The target was DNA damage-inducible protein I from Morganellaceae.

Target sequence: MLRIEILFDKNALQKPTDVMLHALEAEIQRKLSPQYPDMVTRVAFSSSQRINISGTKLTQDKARIEEILEEIWQDDGWLPEQNLED

Starting antibody Fv, with heavy and light chains each numbered sequentially: VH: QVQLVQSGAEVKKPGASVKVSCKASGYFFTFFKIHWVRQAPGQGLEWMGYIDPWDGDTSYHQNFKDRVTMTRDTSISTAYMELSRLRSDDTAVYYCARQGFSEEYDYVMRIWGQGTTVTVSS VL: DIVMSQSPSSLSASVGDRVTITCKSSQSIYDSDAGDDLLAWYQQKPGKSPKLLIYWAILIFSGVPDRFSGSGSGTDFTLTISSLQPEDFATYYCQQGYSGRTFGQGTKLEIK

Co-folded model of the target and the binder:
Amino acid sequence: MLRIEILFDKNALQKPTDVMLHALEAEIQRKLSPQYPDMVTRVAFSSSQRINISGTKLTQDKARIEEILEEIWQDDGWLPEQNLED
Amino acid sequence: QVQLVQSGAEVKKPGASVKVSCKASGYFFTFFKIHWVRQAPGQGLEWMGYIDPWDGDTSYHQNFKDRVTMTRDTSISTAYMELSRLRSDDTAVYYCARQGFSEEYDYVMRIWGQGTTVTVSS
Amino acid sequence: DIVMSQSPSSLSASVGDRVTITCKSSQSIYDSDAGDDLLAWYQQKPGKSPKLLIYWAILIFSGVPDRFSGSGSGTDFTLTISSLQPEDFATYYCQQGYSGRTFGQGTKLEIK
């Protein structure tokens, strides 16, 4: 069972909003759940930062998953549209 | 867009120091190590070391450990490489490069800056 | 340092040729904890930054054409271009990540 955990340091100067965390988690699920339908994600604040990918031991699967995650960073289309009316 | 933008070209005299900056954008700066690699004219690539921007931890190649200092400022997402006691054979293009997505990819130099030309001449 | 020796240092080839570049490390770069060889290949064109092609010896980086392939294990590694294109004329570097980081000396691929 694929597990992806992305933890942001809650005390960092440069950190996402709660809305951005949820958007990131949704985009991860959207990109990966077709191939890993029982996958689990956690995108949250913590006392330290971490990216943890587990539940697969195949090098090719892990490498492909990490490249998809890099595409999410590079294409910021997962961010909510600008909410100037908030 | 993920990118690394380096400071401009430098001309230095032997014995001086140079400090090259590498500003990251488009990702969360502290998640990924920054490598520094140089290339002398007509020569190959030479790894100098890396910095972990999260805690400032560094690893330097033996050839540079007495002369190089790598630092970062997380408030402006910028890494720095300072090389002291410059010699003419330090004339090179200096690159910063970000690691791949996870710890197992930290040796992989996925995103490269544009390079900074440092010329050391009397 | 782990020495990375590339062969050949340069070669001339024509569009459509199959090209093979080898890289040999002075010791094994297989990491048992990762379960992989810690080897990457880069392409560099004159005046440009290097560009990642292959990592973990065999995995093609996203966006890299499938005419590029990597093979080998332990100490002996190969980059293959199955059908050379005009944009493939460049210098190629292997790089180990097992102990420190070391680049090969490079292989310049020129148009014949």
């Amino acid at each position: 069972m694929l597990r992806i955990e992305i933890l942001f340091d809650k005390n960092a100067l440069q950190k996402p909003t709660d809305v951005m965390l949820h958007a990131l988690e949704a985009e991860i699920q959207r990109k990966l759940s077709p191939q890993y339908p029982d996958m689990v994600t956690r995108v949250a604040f913590s006392s330290s930062q971490r990216i943890n990918i587990s539940g697969t031991k195949l090098t090719q699967d892990k490498a492909r998953i990490e490249e998809i995650l890099e595409e999410i960073w590079q294409d910021d289309g997962w961010l909510p549209e600008q909410n100037l009316e908030d | 867009q993920v990118q690394l933008v380096q400071s401009g070209a430098e001309v230095k005299k032997p014995g001086a120091s140079v400090k090259v900056s590498c500003k990251a954008s488009g990702y969360f700066f502290t998640f990924f190590k920054i490598h520094w690699v140089r290339q002398a004219p007509g020569q190959g690539l030479e790894w100098m070391g890396y910095i972990d921007p999260w805690d400032g931890d560094t690893s330097y190649h033996q050839n540079f450990k007495d002369r190089v200092t790598m630092t970062r400022d997380t408030s402006i997402s910028t890494a720095y490489m300072e090389l002291s006691r410059l010699r003419s054979d330090d004339t090179a293009v200096y690159y910063c490069a970000r690691q791949g997505f996870s710890e197992e990819y930290d040796y992989v130099m996925r995103i490269w800056g544009q390079g900074t030309t440092v010329t050391v001449s009397s | 340092d782990i020495v990375m020796s590339q062969s050949p240092s340069s070669l001339s080839a024509s569009v459509g040729d199959r090209v093979t570049i080898t890289c040999k490390s002075s010791q094994s770069i297989y990491d048992s904890d990762a379960g992989d060889d810690l080897l990457a290949w880069y392409q560099q064109k004159p005046g440009k930054s290097p560009k990642l092609l292959i990592y973990w010896a065999i995995l093609i980086f996203s966006g890299v054409p499938d005419r590029f392939s990597g093979s080998g294990s332990g100490t002996d590694f190969t980059l293959t271009i199955s059908s050379l294109q005009p944009e493939d004329f460049a210098t190629y570097y292997c790089q180990q990540g097992y102990s420190g980081r070391t680049f090969g000396q490079g292989t310049k691929l020129e148009i014949k």

Every structure described here, and every gain, loss or lack of change in binding, was computed rather than measured.

## Design 1: light G35T

With light G35T, the complex was predicted to be about as tight as with the starting sequence. In CDR-L1, the glycine had only grazed T59 on a target helix, whereas threonine hydrogen bonded to it. A new hydrogen bond can be worth little when both partners must give up water to form it, which may have applied here. The starting sequence remained the parent sequence, the one on which the next edit was made.

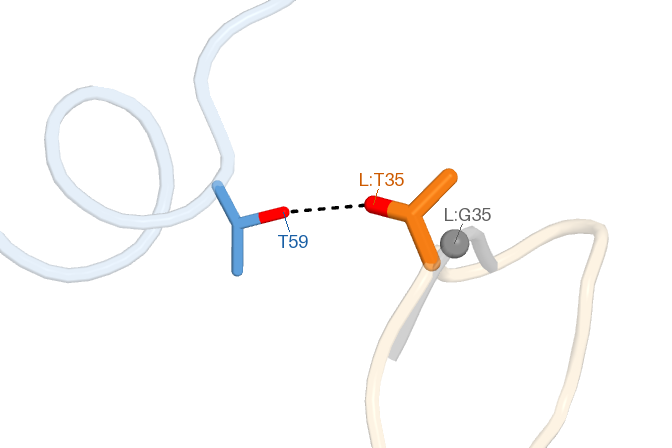
Light G35T beside target T59, with the old residue in gray, the new one in orange and the target in blue. Throughout, dashed lines are the polar contacts of just the one model drawn; the description keeps to bonds found in a majority of the models.

## Design 2: heavy W54Y

Heavy W54Y appeared highly beneficial to predicted binding. The CDR-H2 tryptophan had rested against target loop residues S48 and Q49. Tyrosine kept those contacts, reached D9 on a target strand, and hydrogen bonded to both D9 and the backbone of Q49. Elsewhere, light L59 came against target Q60.

Tyrosine probably suited this polar patch because it combines a ring for packing with a hydroxyl that can both donate and accept hydrogen bonds. This design became the parent sequence.

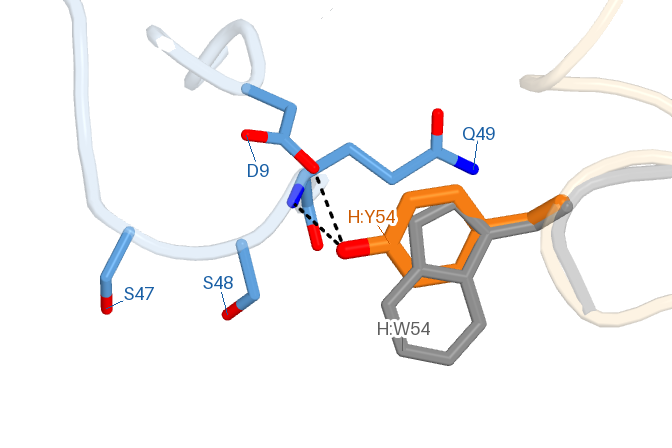
Heavy W54Y with target D9, S47, S48 and Q49.

## Design 3: heavy R110K

In the model, heavy R110K behaved as a binder roughly equivalent to the parent sequence. The CDR-H3 arginine had lain against target E70 and formed a salt bridge with it, while lysine made only glancing contact with target E67 and E70. The lost bridge may have mattered little because the positive charge stayed near these acidic residues. The edit was not kept.

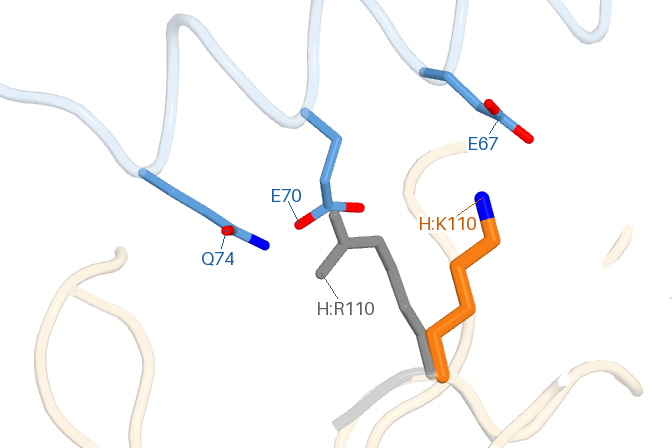
Heavy R110K with target E67, E70 and Q74.

## Design 4: heavy Y54D

As for heavy Y54D, the binder ended up with weaker predicted binding. Aspartate still touched target Q49, but lost the tyrosine's packing against target D9 and S48 along with its hydrogen bonds. It was probably too short to span the patch, and its negative charge may have been unwelcome near D9. The parent sequence kept its tyrosine.

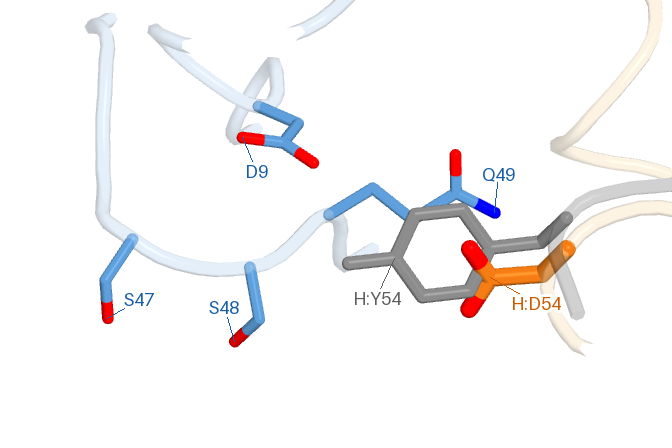
Heavy Y54D with target D9, S47, S48 and Q49.

## Design 5: heavy F31R

The complex bearing heavy F31R was predicted to be far looser than that of the parent sequence. In CDR-H1, the phenylalanine had nestled against target F8, Q49 and I51. The variant could not be placed reliably on the target, so the arginine's contacts were unknown. A charged side chain was plausibly a poor substitute for a ring against the hydrophobic strand residues F8 and I51, and the edit was dropped.

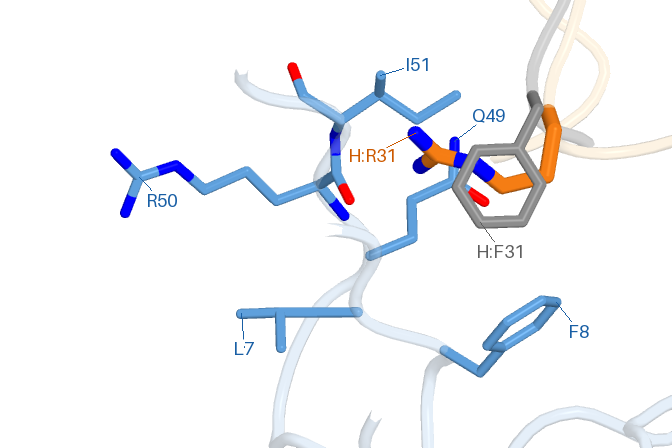
Heavy F31R laid onto the parent sequence's pose, with target L7, F8, Q49, R50 and I51.

## Design 6: heavy F31N

Heavy F31N appeared severely detrimental to computed binding. Again, no trustworthy arrangement of the complex emerged. Because asparagine is neutral, charge alone could not account for both results at this position. Both edits removed the ring that had covered target F8 and I51, suggesting that this hydrophobic contact anchored the interface. Heavy F31 stayed.

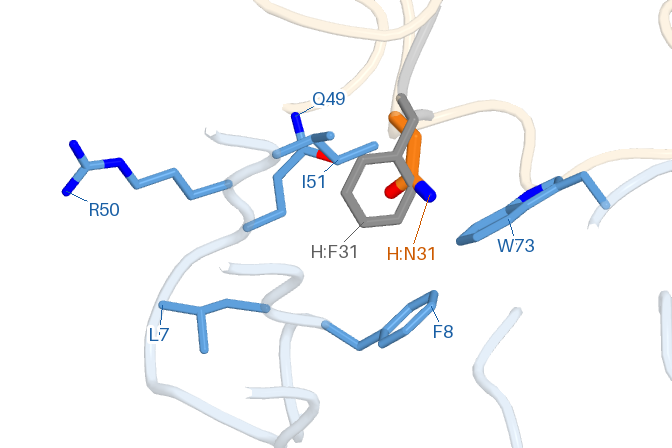
Heavy F31N with target L7, F8, Q49, R50, I51 and W73.

## Design 7: heavy F28I

The heavy F28I design behaved as a compromised binder in the predictions. This CDR-H1 phenylalanine had spanned target F8, P16 and W73, whereas isoleucine reached only F8. Heavy F31 picked up contact with target W73, apparently without making up the loss. Although hydrophobic, the shorter, branched isoleucine probably could not cover the same surface as a flat ring. The parent sequence was unchanged.

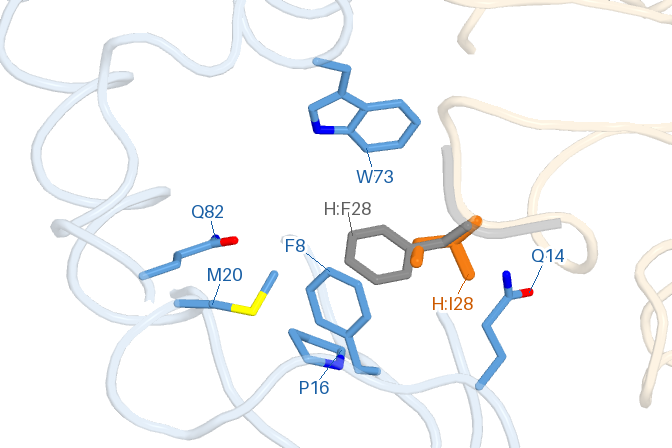
Heavy F28I with target F8, Q14, P16, M20, W73 and Q82.

## Design 8: light L59F

With light L59F, the design was expected to bind about as well as before. The CDR-L2 leucine had touched target Q60, and phenylalanine extended that contact to target T59 and A63. The backbone of heavy F101 also gained a hydrogen bond to target E66, and heavy R110 a salt bridge to target E67. These added contacts did not explain the neutral result, a reminder that a busier interface need not be a better one. The edit was set aside.

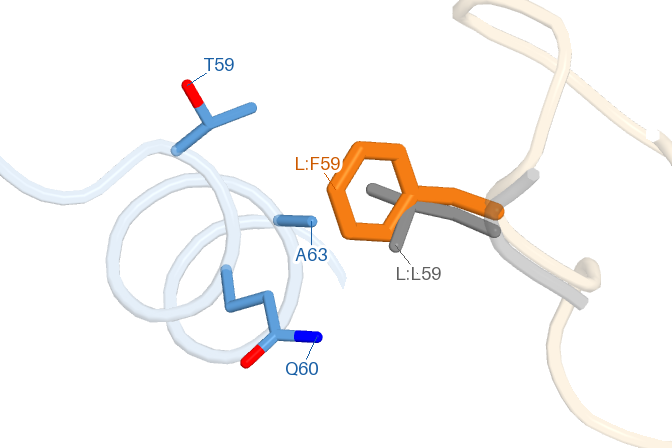
Light L59F with target T59, Q60 and A63.

## Design 9: heavy F101Y

With heavy F101Y, the modelled complex was looser than with the parent sequence. The CDR-H3 phenylalanine had sat among target I51, L69, E70 and W73, where a strand meets a helix. Tyrosine kept these neighbours, added target E66, and hydrogen bonded to W73 and the backbone of L69. Light Y55 also gained a hydrogen bond to the backbone of target A63.

The contacts alone did not account for the decline. One possibility was that burying a hydroxyl in this largely hydrophobic site cost more than its hydrogen bonds repaid. Phenylalanine was retained.

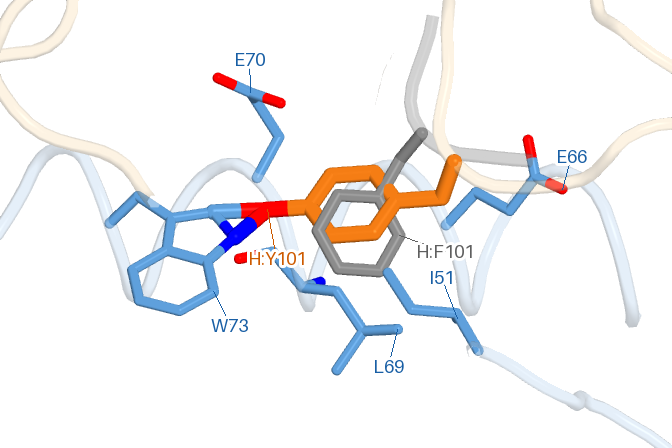
Heavy F101Y with target I51, E66, L69, E70 and W73.

## Design 10: heavy Y54R

Heavy Y54R appeared harmful to predicted binding. Arginine might have paired with the acidic target D9, but it only leaned on target Q49, giving up the tyrosine's hydrogen bonds and wider packing. Taken with tryptophan and aspartate, this suggested that the site preferred a ring with a well-placed hydroxyl to bulk or either charge. The edit was not carried forward.

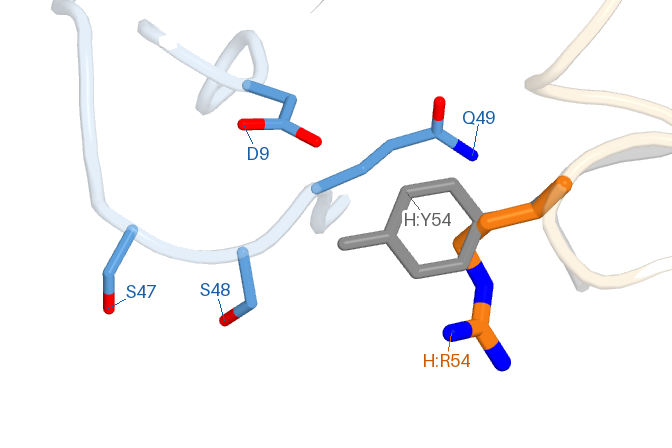
Heavy Y54R with target D9, S47, S48 and Q49.

## Design 11: light F61V

Light F61V behaved as an improved binder in the model. The CDR-L2 phenylalanine had pressed against target E67, which valine scarcely reached. Meanwhile, heavy R110 formed a salt bridge with E67, the backbone of heavy F101 hydrogen bonded to target E66, and heavy Y105 hydrogen bonded to the backbone of target K62. Light L59 lost its contact with target Q60.

Removing a bulky ring beside a charged residue may have let CDR-H3 settle against the helix, although some of the same bonds had appeared with light L59F without benefit. This design became the parent sequence.

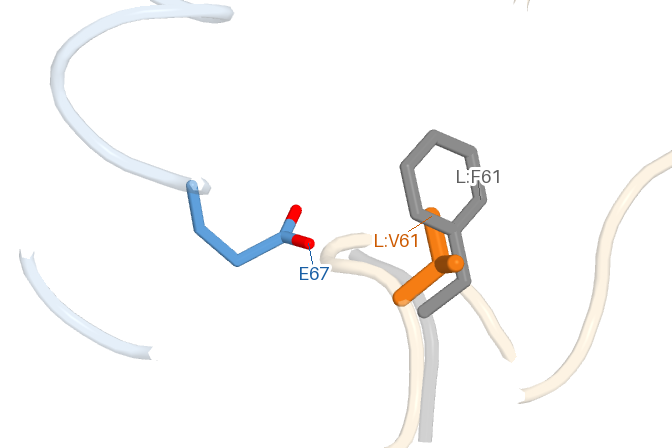
Light F61V beside target E67.

## Design 12: light S62R

As for light S62R, predicted binding ended up about where it had been. Serine and arginine at this CDR-L2 position both lay against target E67 and hydrogen bonded to it through their backbone. Such a bond needs no particular side chain, and arginine added no salt bridge, which probably explained the indifference. The parent sequence kept serine.

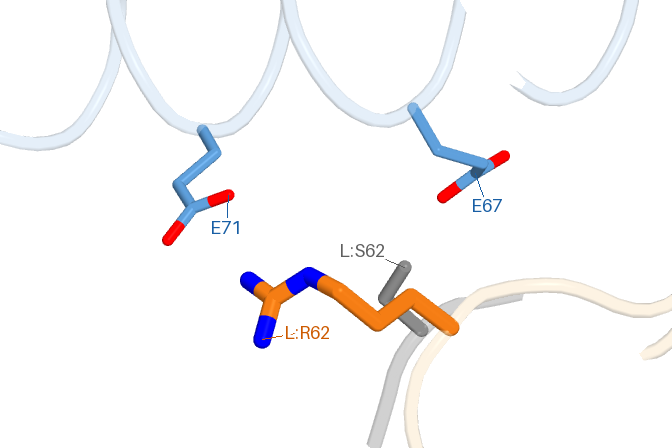
Light S62R with target E67 and E71.

## Design 13: heavy F28M

The complex carrying heavy F28M was computed to be looser than that of the parent sequence. By now the phenylalanine contacted target F8, P16, M20 and W73, of which methionine retained only F8. A flexible hydrophobic chain thus fell short as the branched isoleucine had, strengthening the inference that this patch needed a broad aromatic face. The edit was discarded.

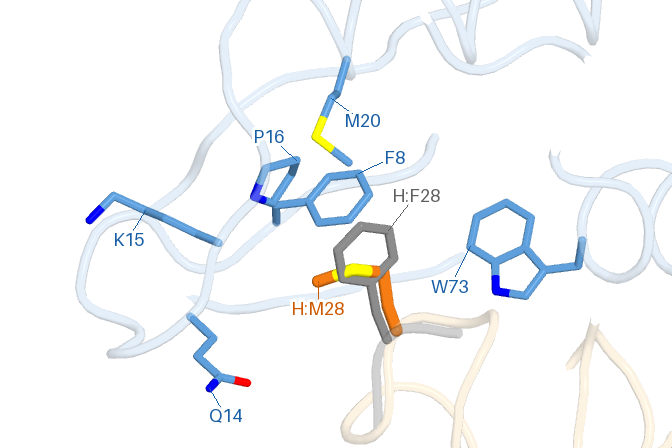
Heavy F28M with target F8, Q14, K15, P16, M20 and W73.

## Design 14: light L59A

Light L59A appeared beneficial to modelled binding. In the current parent sequence, leucine had rested on target T59 and A63, while alanine merely brushed A63. Neighbouring light I58 now met target T59, and heavy R110 gained a salt bridge with target E66.

The small side chain may have allowed other residues to fit better. Simple crowding was an incomplete explanation, since the larger phenylalanine had been tolerated here in an earlier parent sequence. The edit was carried forward.

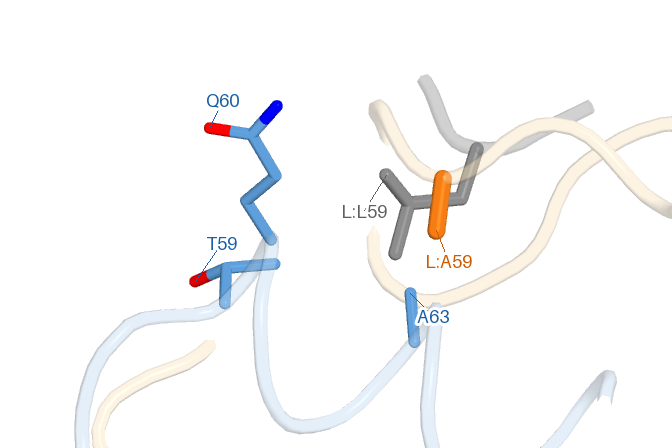
Light L59A with target T59, Q60 and A63.

## Design 15: heavy Y105S

The heavy Y105S design was predicted to be a better binder than the parent sequence. The CDR-H3 tyrosine had lain against target E66 and hydrogen bonded to the backbone of target K62, whereas serine hydrogen bonded directly to E66. Heavy S102 also gained a hydrogen bond to E66, heavy F101 packed against it, and light W56 met target A63.

In exchange, heavy F101 lost contact with target I6, heavy R110 its salt bridge to target E66, and light Y55 its hydrogen bond to the backbone of target A63. On balance, a small polar residue seemed to suit the glutamate's surroundings better than a ring, and the edit was kept.

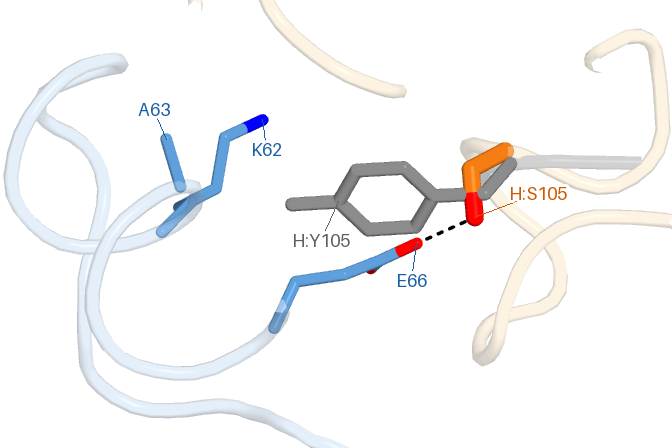
Heavy Y105S with target K62, A63 and E66.

## The final sequence and the target's preferences

Design 15 was the best overall, combining heavy W54Y + heavy Y105S + light L59A + light F61V. It was predicted to bind far better than the starting sequence, and its interface was modelled with confidence.

Final sequence: VH: QVQLVQSGAEVKKPGASVKVSCKASGYFFTFFKIHWVRQAPGQGLEWMGYIDPYDGDTSYHQNFKDRVTMTRDTSISTAYMELSRLRSDDTAVYYCARQGFSEESDYVMRIWGQGTTVTVSS VL: DIVMSQSPSSLSASVGDRVTITCKSSQSIYDSDAGDDLLAWYQQKPGKSPKLLIYWAIAIVSGVPDRFSGSGSGTDFTLTISSLQPEDFATYYCQQGYSGRTFGQGTKLEIK

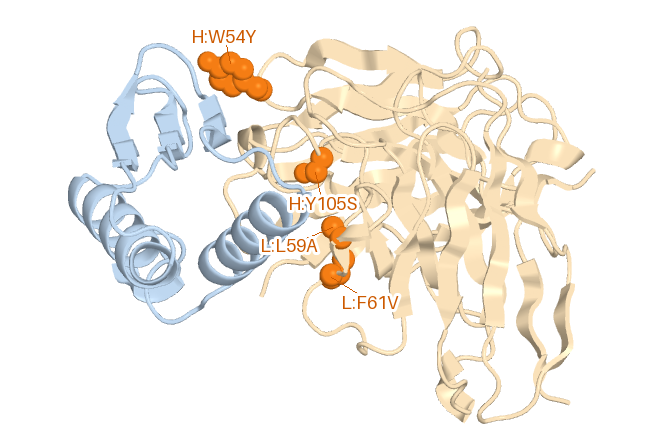
The whole final complex, with the target in pale blue, the binder in pale orange and the side chains that differ from the start as orange spheres.

The predictions favored an interface carried by heavy-chain aromatics. Phenylalanines at heavy 28, 31 and 101 covered the hydrophobic surface around target F8, I51 and W73, with heavy 31 suffering most from the replacements tried. At heavy 54 they favored tyrosine, which could hydrogen bond to target D9 and the Q49 backbone.

Along the target's helical stretch from T59 to E67, they favored smaller side chains: alanine at light 59, valine at light 61 and a hydrogen-bonding serine at heavy 105. Complementary charges accompanied this fit, with heavy R98 and R110 pairing with target E70 and E67, and heavy E104 and light D36 with target K62. Of these, only heavy 110 was varied, and lysine served about equally well. The edits at light 35 and 62 likewise made little difference.

The predictions argued against aliphatic replacements at heavy 28, polar or charged residues at heavy 31, either charge at heavy 54, and an added hydroxyl at heavy 101. Overall, they favored nonpolar rings on the target's hydrophobic surface, hydroxyls at its polar edges, and compact side chains beside its charged helix.